Client: The target is a bacterial RNA 2',3'-cyclic phosphodiesterase.

Target sequence: MVRAFLAFELPQFIKEYLQDVVKRMSVENVRWVRDDGYHITLKFFGEIEEQKALKIQERVKAIQKEYHPFEAQLKEIDAFPTRRKARVIVVTLEKGIDNMQRIFNDIEEKIVDLHIEREGRTYKPHITLGRRKIPIPILEREIFPLEQKVFKVQTLMLVQSKLTQEGAHYTPLWGIELGGGNGERGKQ

Starting binder: ELLTKEEIEYLQKNFKSPRDFFAFLSENFGEEYDFSGVSPEKASFYKRAIDFYLDSDEIDYFFA

Backbone model:
């Protein structure tokens, strides 16, 4: 059994920017995501058998040839369910949402025969910065305009999540590159 | 204040996921988790269980 989810990988310069953003927020009573934990979750599977994780990989691999790397853009700091009752502090997206939604819908169809529960809520792509134990407002002075950095979404990963008393530990199990090619990405 | 091994086993037996745990708390204790109606020992357990589950991605969509 592995506890796993699919996520879009963020480039390192985006992760570094988000680390700087969190430091500048100076917000109390937040469990901040670990520096290596920034990503855009696509679908959470919960506890699955390793054989099912392999079947998911087989089904999702087709995405590699069906989609190309696409542009995304950061929008603003926000919160779920609202800024006034903030439980999850997030960065929203200005661009890339339609591509992520298409991939999400396609993956739901590709795995339908694996008896994985479909998400009943609207998919809301976001980057989680931190979480609060109870709903507490984010004050206007704690929110500032983000630099709306543009980046390329290139990799979809299956990630193992292990909850420990020191936090969640993430282990990439496999990844696919959008576009299906042996690009020159490894030369950077 | 960490959870004991027995307390972690209890959570895994009684809640299918972190999402189920936070749904249980909201239904029984409201949005701000008012534990004043339970024993101090049980209140401590719930608070430590919240800390244990708080890093889970799946709860983000529960609150979205």
């Amino acid at each position: 059994m592995v506890r796993a989810f699919l996520a879009f990988e963020l480039p390192q310069f985006i992760k570094e920017y988000l680390q700087d953003v969190v430091k500048r927020m100076s917000v109390e009573n937040v469990r901040w995501v670990r520096d290596d934990g920034y990503h855009i979750t696509l679908k959470f599977f919960g506890e699955i058998e390793e054989q099912k994780a392999l079947k998911i990989q087989e089904r999702v691999k087709a995405i590699q040839k069906e989609y190309h790397p696409f542009e995304a853009q950061l929008k603003e700091i926000d919160a779920f369910p609202t800024r006034r009752k903030a439980r999850v502090i997030v960065v929203t997206l200005e661009k890339g949402i339609d591509n992520m939604q298409r991939i999400f819908n396609d993956i739901e169809e590709k795995i339908v025969d694996l008896h994985i529960e479909r998400e009943g809520r609207t998919y809301k792509p976001h980057i989680t910065l931190g979480r609060r134990k109870i709903p507490i407002p984010i004050l206007e002075r704690e929110i500032f305009p983000l630099e709306q950095k543009v980046f390329k979404v290139q990799t979809l990963m299956l990630v193992q999540s292990k909850l420990t008393q020191e936090g969640a530990h993430y282990t990439p199990l496999w990844g696919i590159e959008l576009g299906g090619g042996n690009g020159e990405r490894g030369k950077q | 204040e960490l959870l004991t091994k027995e307390e972690i086993e209890y959570l895994q037996k009684n809640f299918k996921s972190p999402r189920d745990f936070f749904a249980f708390l909201s239904e029984n204790f409201g949005e701000e988790y008012d534990f004043s109606g339970v024993s101090p020992e049980k209140a401590s357990f719930y608070k430590r269980a919240i800390d244990f589950y708080l890093d889970s991605d799946e709860i983000d969509y529960f609150f979205a």

Consultant: Every structure and binding outcome here is a prediction from modelled complexes, with nothing measured.

Client: What happens with tyrosine in place of the binder's Asp55?

Consultant: The edit is predicted to be deleterious. Asp55, in a loop, forms a salt bridge with the target's Arg31 and hydrogen bonds to the backbone of its Ala168. Tyrosine still lies against both but makes neither bond, and its backbone no longer bonds to the target's Arg131. A small, negatively charged side chain seems to suit this spot. The starting design remains the template.

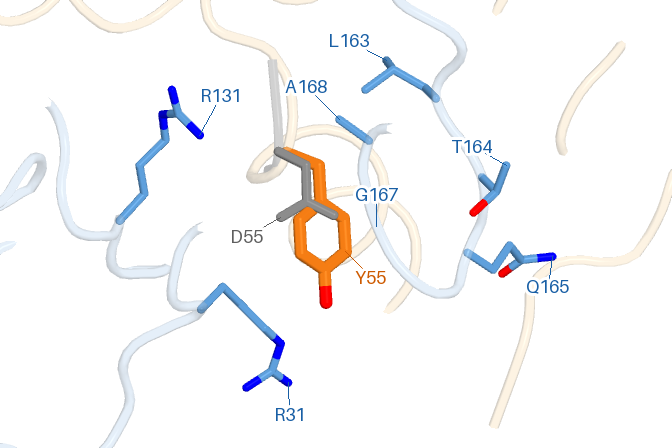
Tyrosine in place of Asp55 near the target's Arg31, Arg131 and Ala168, with the old side chain gray, the new one orange and target residues blue. These views use one predicted model apiece and draw its polar contacts as dashes; the text follows the consensus of the predictions, so the two can differ.

Client: What about threonine in place of Pro18, with glycine in place of Phe52?

Consultant: The modelled interface deteriorates sharply, leaving no reliable placement for the binder. In the template, Pro18 touches the target's Arg3, and Phe52 rests against its Leu163, Thr164 and Gln165. Glycine removes that packing surface and may loosen helix 3, but either edit could be responsible.

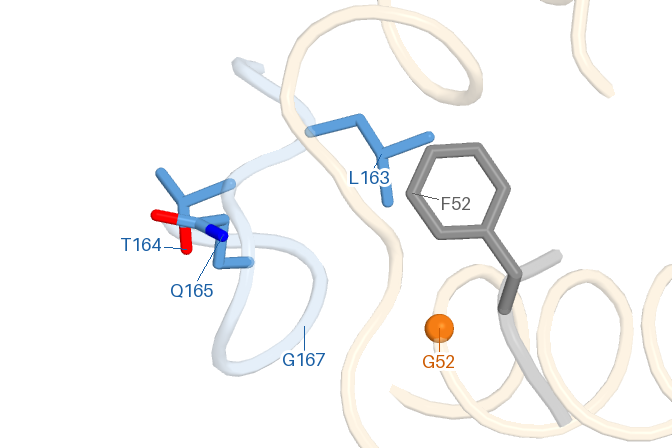
Glycine in place of Phe52, with the target's Leu163, Thr164 and Gln165.

Client: And asparagine in place of Tyr33, plus leucine in place of Glu58?

Consultant: This pair is predicted to be strongly deleterious, and the binder's position becomes uncertain. Tyr33 normally hydrogen bonds to the target's Arg87 and leans on its Ile134, while Glu58 pairs with its Arg3. Asparagine may be too short, and leucine cannot form a salt bridge, though this mutant cannot separate those effects.

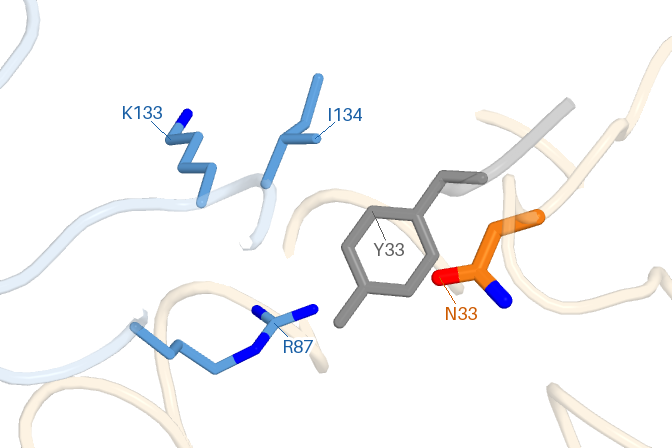
Asparagine in place of Tyr33, beside the target's Arg87, Lys133 and Ile134.

Client: How does glutamine in place of Glu58 fare alone?

Consultant: It is predicted to be highly deleterious, with no dependable bound arrangement. From helix 4, Glu58 lies against the target's Phe44 as well as pairing with its Arg3. Glutamine has nearly the same shape but no charge, which suggests that the salt bridge matters. Leucine in the previous mutant lacks that charge too.

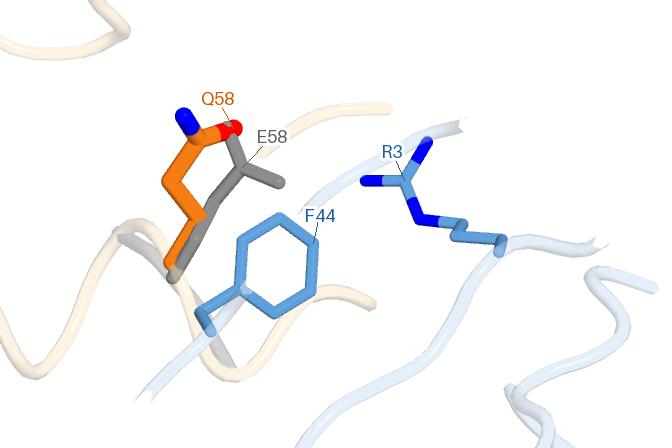
Glutamine in place of Glu58, with the target's Arg3 and Phe44.

Client: Suppose the binder has phenylalanine in place of Tyr61?

Consultant: That is predicted to be neutral, so the template stays. Tyr61, in helix 4, hydrogen bonds to the backbone of the target's Thr41 and contacts its Tyr123, Lys124 and His126. Phenylalanine loses that bond and a backbone bond to the target's Arg121, but still sits against Thr41 and Tyr123. The ring appears more useful than the hydroxyl.

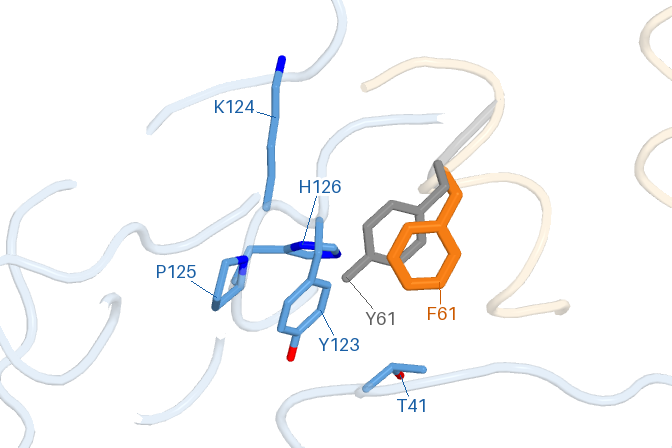
Phenylalanine in place of Tyr61, among the target's Thr41, Tyr123, Lys124 and His126.

Client: What does leucine in place of Phe63 do?

Consultant: The modelled interface deteriorates severely, and no trustworthy complex emerges. Phe63, in helix 4, lies against the target's Arg87 and Val88. Leucine is also hydrophobic, so the ring's size or flat face probably matters, perhaps for lying along the arginine.

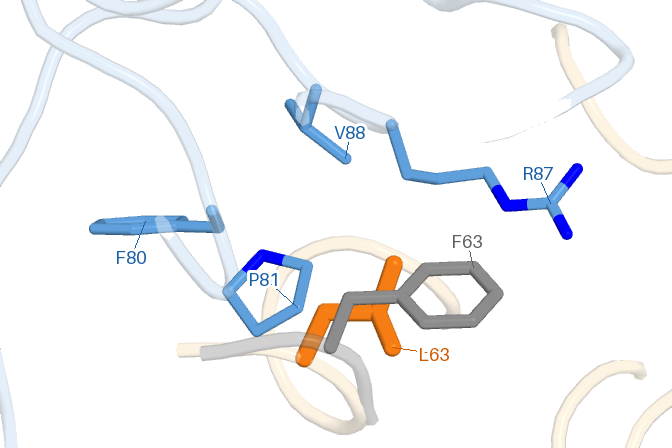
Leucine in place of Phe63, near the target's Phe80, Arg87 and Val88.

Client: And glycine in place of Leu3, together with aspartate in place of Phe63?

Consultant: The prediction is strongly deleterious, without a convincing fit to the target. In the template, the backbone of Leu3 hydrogen bonds to the target's Gln165, and glycine could make that loop more mobile. Aspartate removes the ring at 63 and would bring charge toward the target's nonpolar Val88. That fits the leucine result, although neither edit is isolated here.

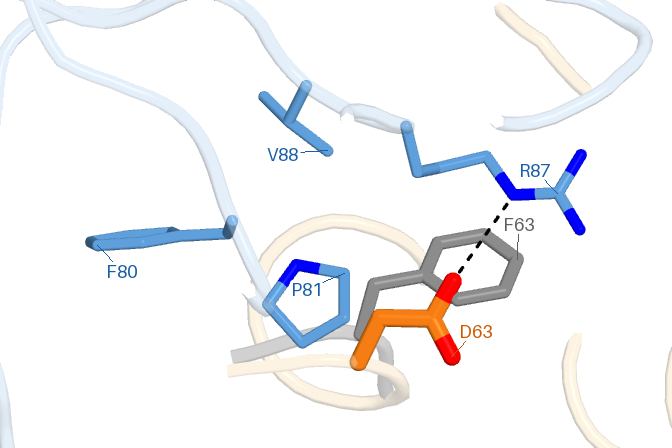
Aspartate in place of Phe63, with the target's Phe80, Arg87 and Val88.

Client: How about asparagine in place of Glu31, with tyrosine in place of Leu54?

Consultant: Together they are predicted to be deleterious. The binder's Glu31 forms a salt bridge with the target's Lys85, whereas asparagine only grazes the target's Pro135. Tyrosine keeps the contacts of Leu54 with the target's Arg31, Arg131, Arg132 and Lys133, and adds a hydrogen bond to Arg31. However, the binder's Asp51 loses its backbone bond to Arg31, and its Ile59 leaves Arg131. Lost charge, added bulk or both could be the cause.

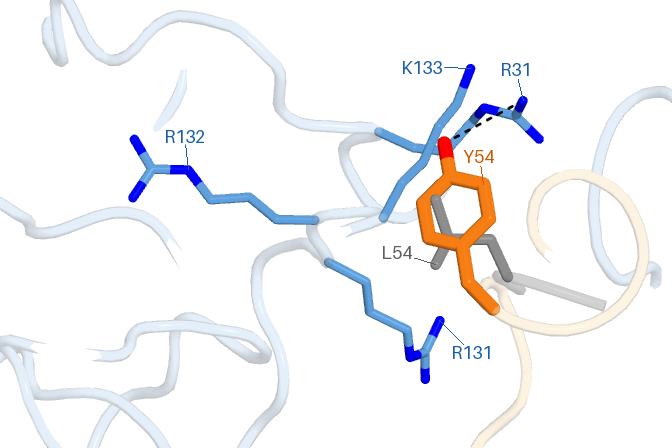
Tyrosine in place of Leu54, among the target's Arg31, Arg131, Arg132 and Lys133.

Client: What about lysine in place of Leu54, by itself?

Consultant: The modelled interface deteriorates drastically, with no settled binding position. Leu54, in helix 3, nestles among arginines and a lysine of the target, whose side chains have nonpolar stems. A lysine on the binder probably packs less well there, and brings positive charge into an already positive patch.

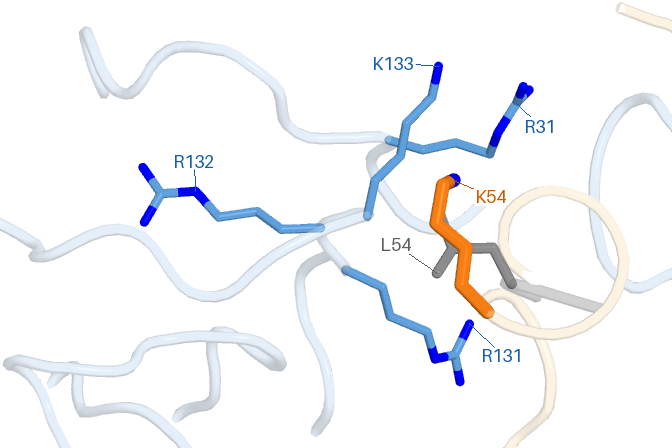
Lysine in place of Leu54, with the target's Arg31, Arg131, Arg132 and Lys133.

Client: And leucine in place of Phe52, combined with glutamate in place of Asp60?

Consultant: That combination is predicted to be strongly deleterious, and the binder cannot be placed with confidence. Asp60, in helix 4, hydrogen bonds to the target's Thr128 and pairs with its Arg131. Glutamate keeps the charge but may overshoot those partners. Leucine also changes the surface offered to the target's Leu163, so this mutant alone cannot assign the loss.

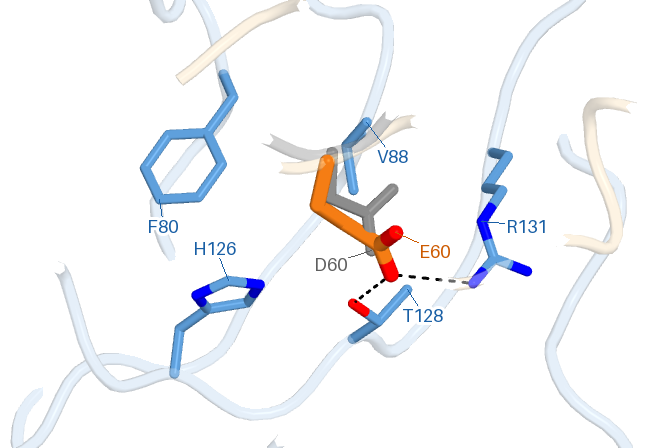
Glutamate in place of Asp60, near the target's Val88, Thr128 and Arg131.

Client: What comes of glycine in place of Ala64?

Consultant: The modelled interface deteriorates. Ala64, at the binder's C terminus, touches the target's Phe80. Glycine gives up that contact and makes a backbone hydrogen bond to the target's Lys124 instead, which apparently does not compensate for the missing methyl group and added flexibility.

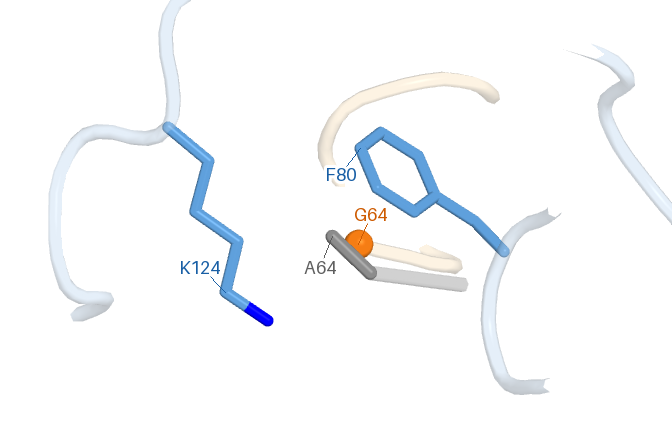
Glycine in place of Ala64, with the target's Phe80 and Lys124.

Client: How does glutamate in place of Leu54 fare?

Consultant: It is predicted to be highly deleterious, leaving no credible bound arrangement. The target's positive residues around Leu54 might seem to invite an acid, yet both charges fare badly, while the tyrosine mutant at least stays docked. I infer that this position needs nonpolar packing.

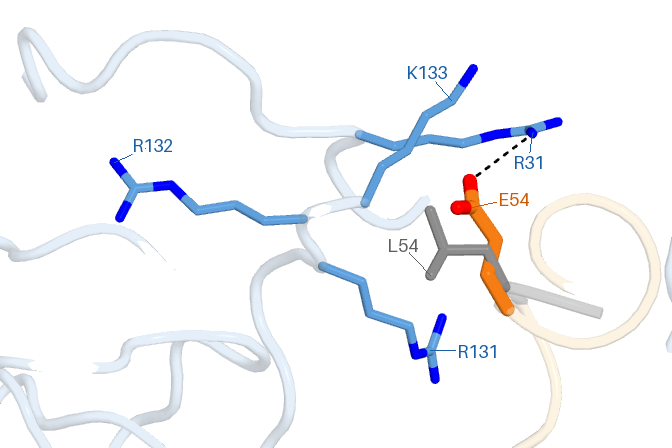
Glutamate in place of Leu54, beside the target's Arg31, Arg131, Arg132 and Lys133.

Client: And leucine in place of Phe62?

Consultant: This edit is predicted to be beneficial, and the mutant becomes the template. Either residue at this helix 4 position hydrogen bonds to the target's Arg121 through its backbone, while the binder's Asp57 loses a bond to the target's Tyr170. The contacts do not explain the gain.

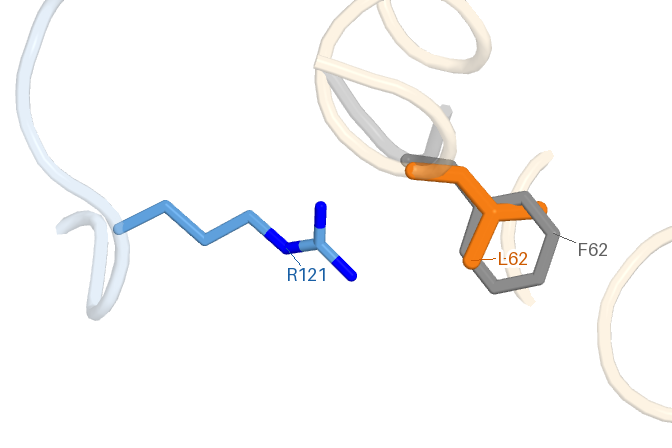
Leucine in place of Phe62, with the target's Arg121.

Client: On that template, what about arginine in place of Tyr61 and glutamine in place of Leu62?

Consultant: The pair is predicted to be deleterious, so the template keeps Tyr61 and Leu62. Arg61 forms a salt bridge with the target's Glu119, but the binder's Arg19 loses its own bridge to that residue. Arg61 also gives up tyrosine's contact with the target's Thr41 and approaches the like charge of its Arg121. Both edited positions lose their backbone bonds to Arg121, and the binder's Leu2 and Leu3 lose hold of the target's Gln165. The new bridge seems a poor trade, though the edits cannot be judged separately.

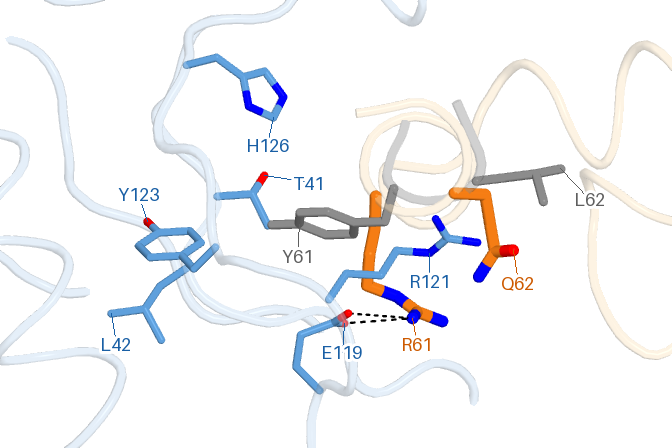
Arginine in place of Tyr61 and glutamine in place of Leu62, near the target's Thr41, Glu119 and Arg121.

Client: What happens with isoleucine in place of Ser26 and leucine in place of Phe52?

Consultant: The modelled interface improves greatly, and both edits join the template. Ser26, in helix 2, has no lasting contact with the target, and isoleucine only brushes its Arg87. Leu52 keeps phenylalanine's contacts with the target's Leu163, Thr164 and Gln165. Elsewhere, the binder's Glu31 gains a backbone bond to Arg87 and takes over from Glu32 against the target's Pro135. Leu3 now rests on Gln165, while Tyr33 stops packing against Arg87.

The binder may sit better overall, but neither edit can take the credit alone. Since leucine is tolerated at 52 here, glutamate at 60 becomes the likelier cause of that earlier pair's loss.

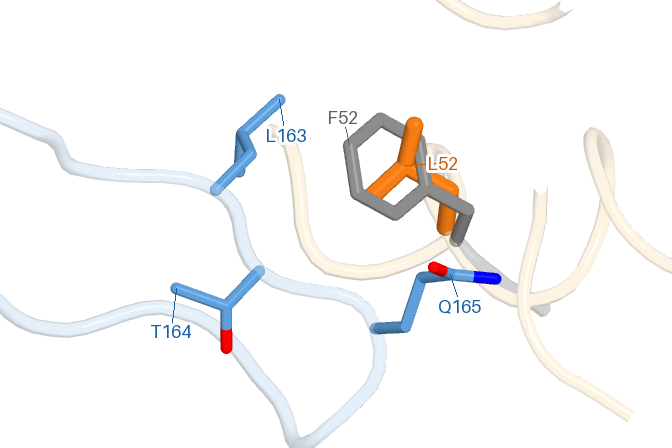
Leucine in place of Phe52, with the target's Leu163, Thr164 and Gln165.

Client: Which design is best overall?

Consultant: This last mutant, carrying Ile26, Leu52 and Leu62. Its modelled interface is confident and much improved over the start.

Final binder: ELLTKEEIEYLQKNFKSPRDFFAFLIENFGEEYDFSGVSPEKASFYKRAIDLYLDSDEIDYLFA

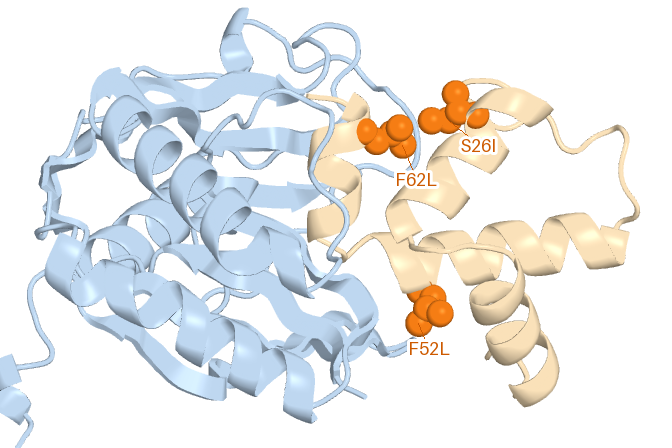
The whole final complex, with the target pale blue, the binder pale orange and side chains that differ from the start as orange spheres.

Client: So what does this target want from a binder?

Consultant: The predictions favor acidic side chains that meet the target's arginines: Asp55 at Arg31, Glu58 at Arg3, and probably Asp60 at Arg131. The binder's Asp57 also pairs with Arg131, though no mutant tests it.

They also favor nonpolar packing, with Leu54 among the target's basic side chains, Phe63 against its Arg87 and Val88, and Ala64 against its Phe80. Binder position 61 accepts tyrosine or phenylalanine, leucine is preferred to phenylalanine at 62, and Ile26 with Leu52 is favored as a pair.

They argue against removing the negative charge at 55 or 58, putting either charge at 54, losing the ring at 63, or trimming 64 to glycine. A positively charged target surface does not call for an acid everywhere, and a new hydrogen bond or salt bridge may not repay the contacts lost in making it.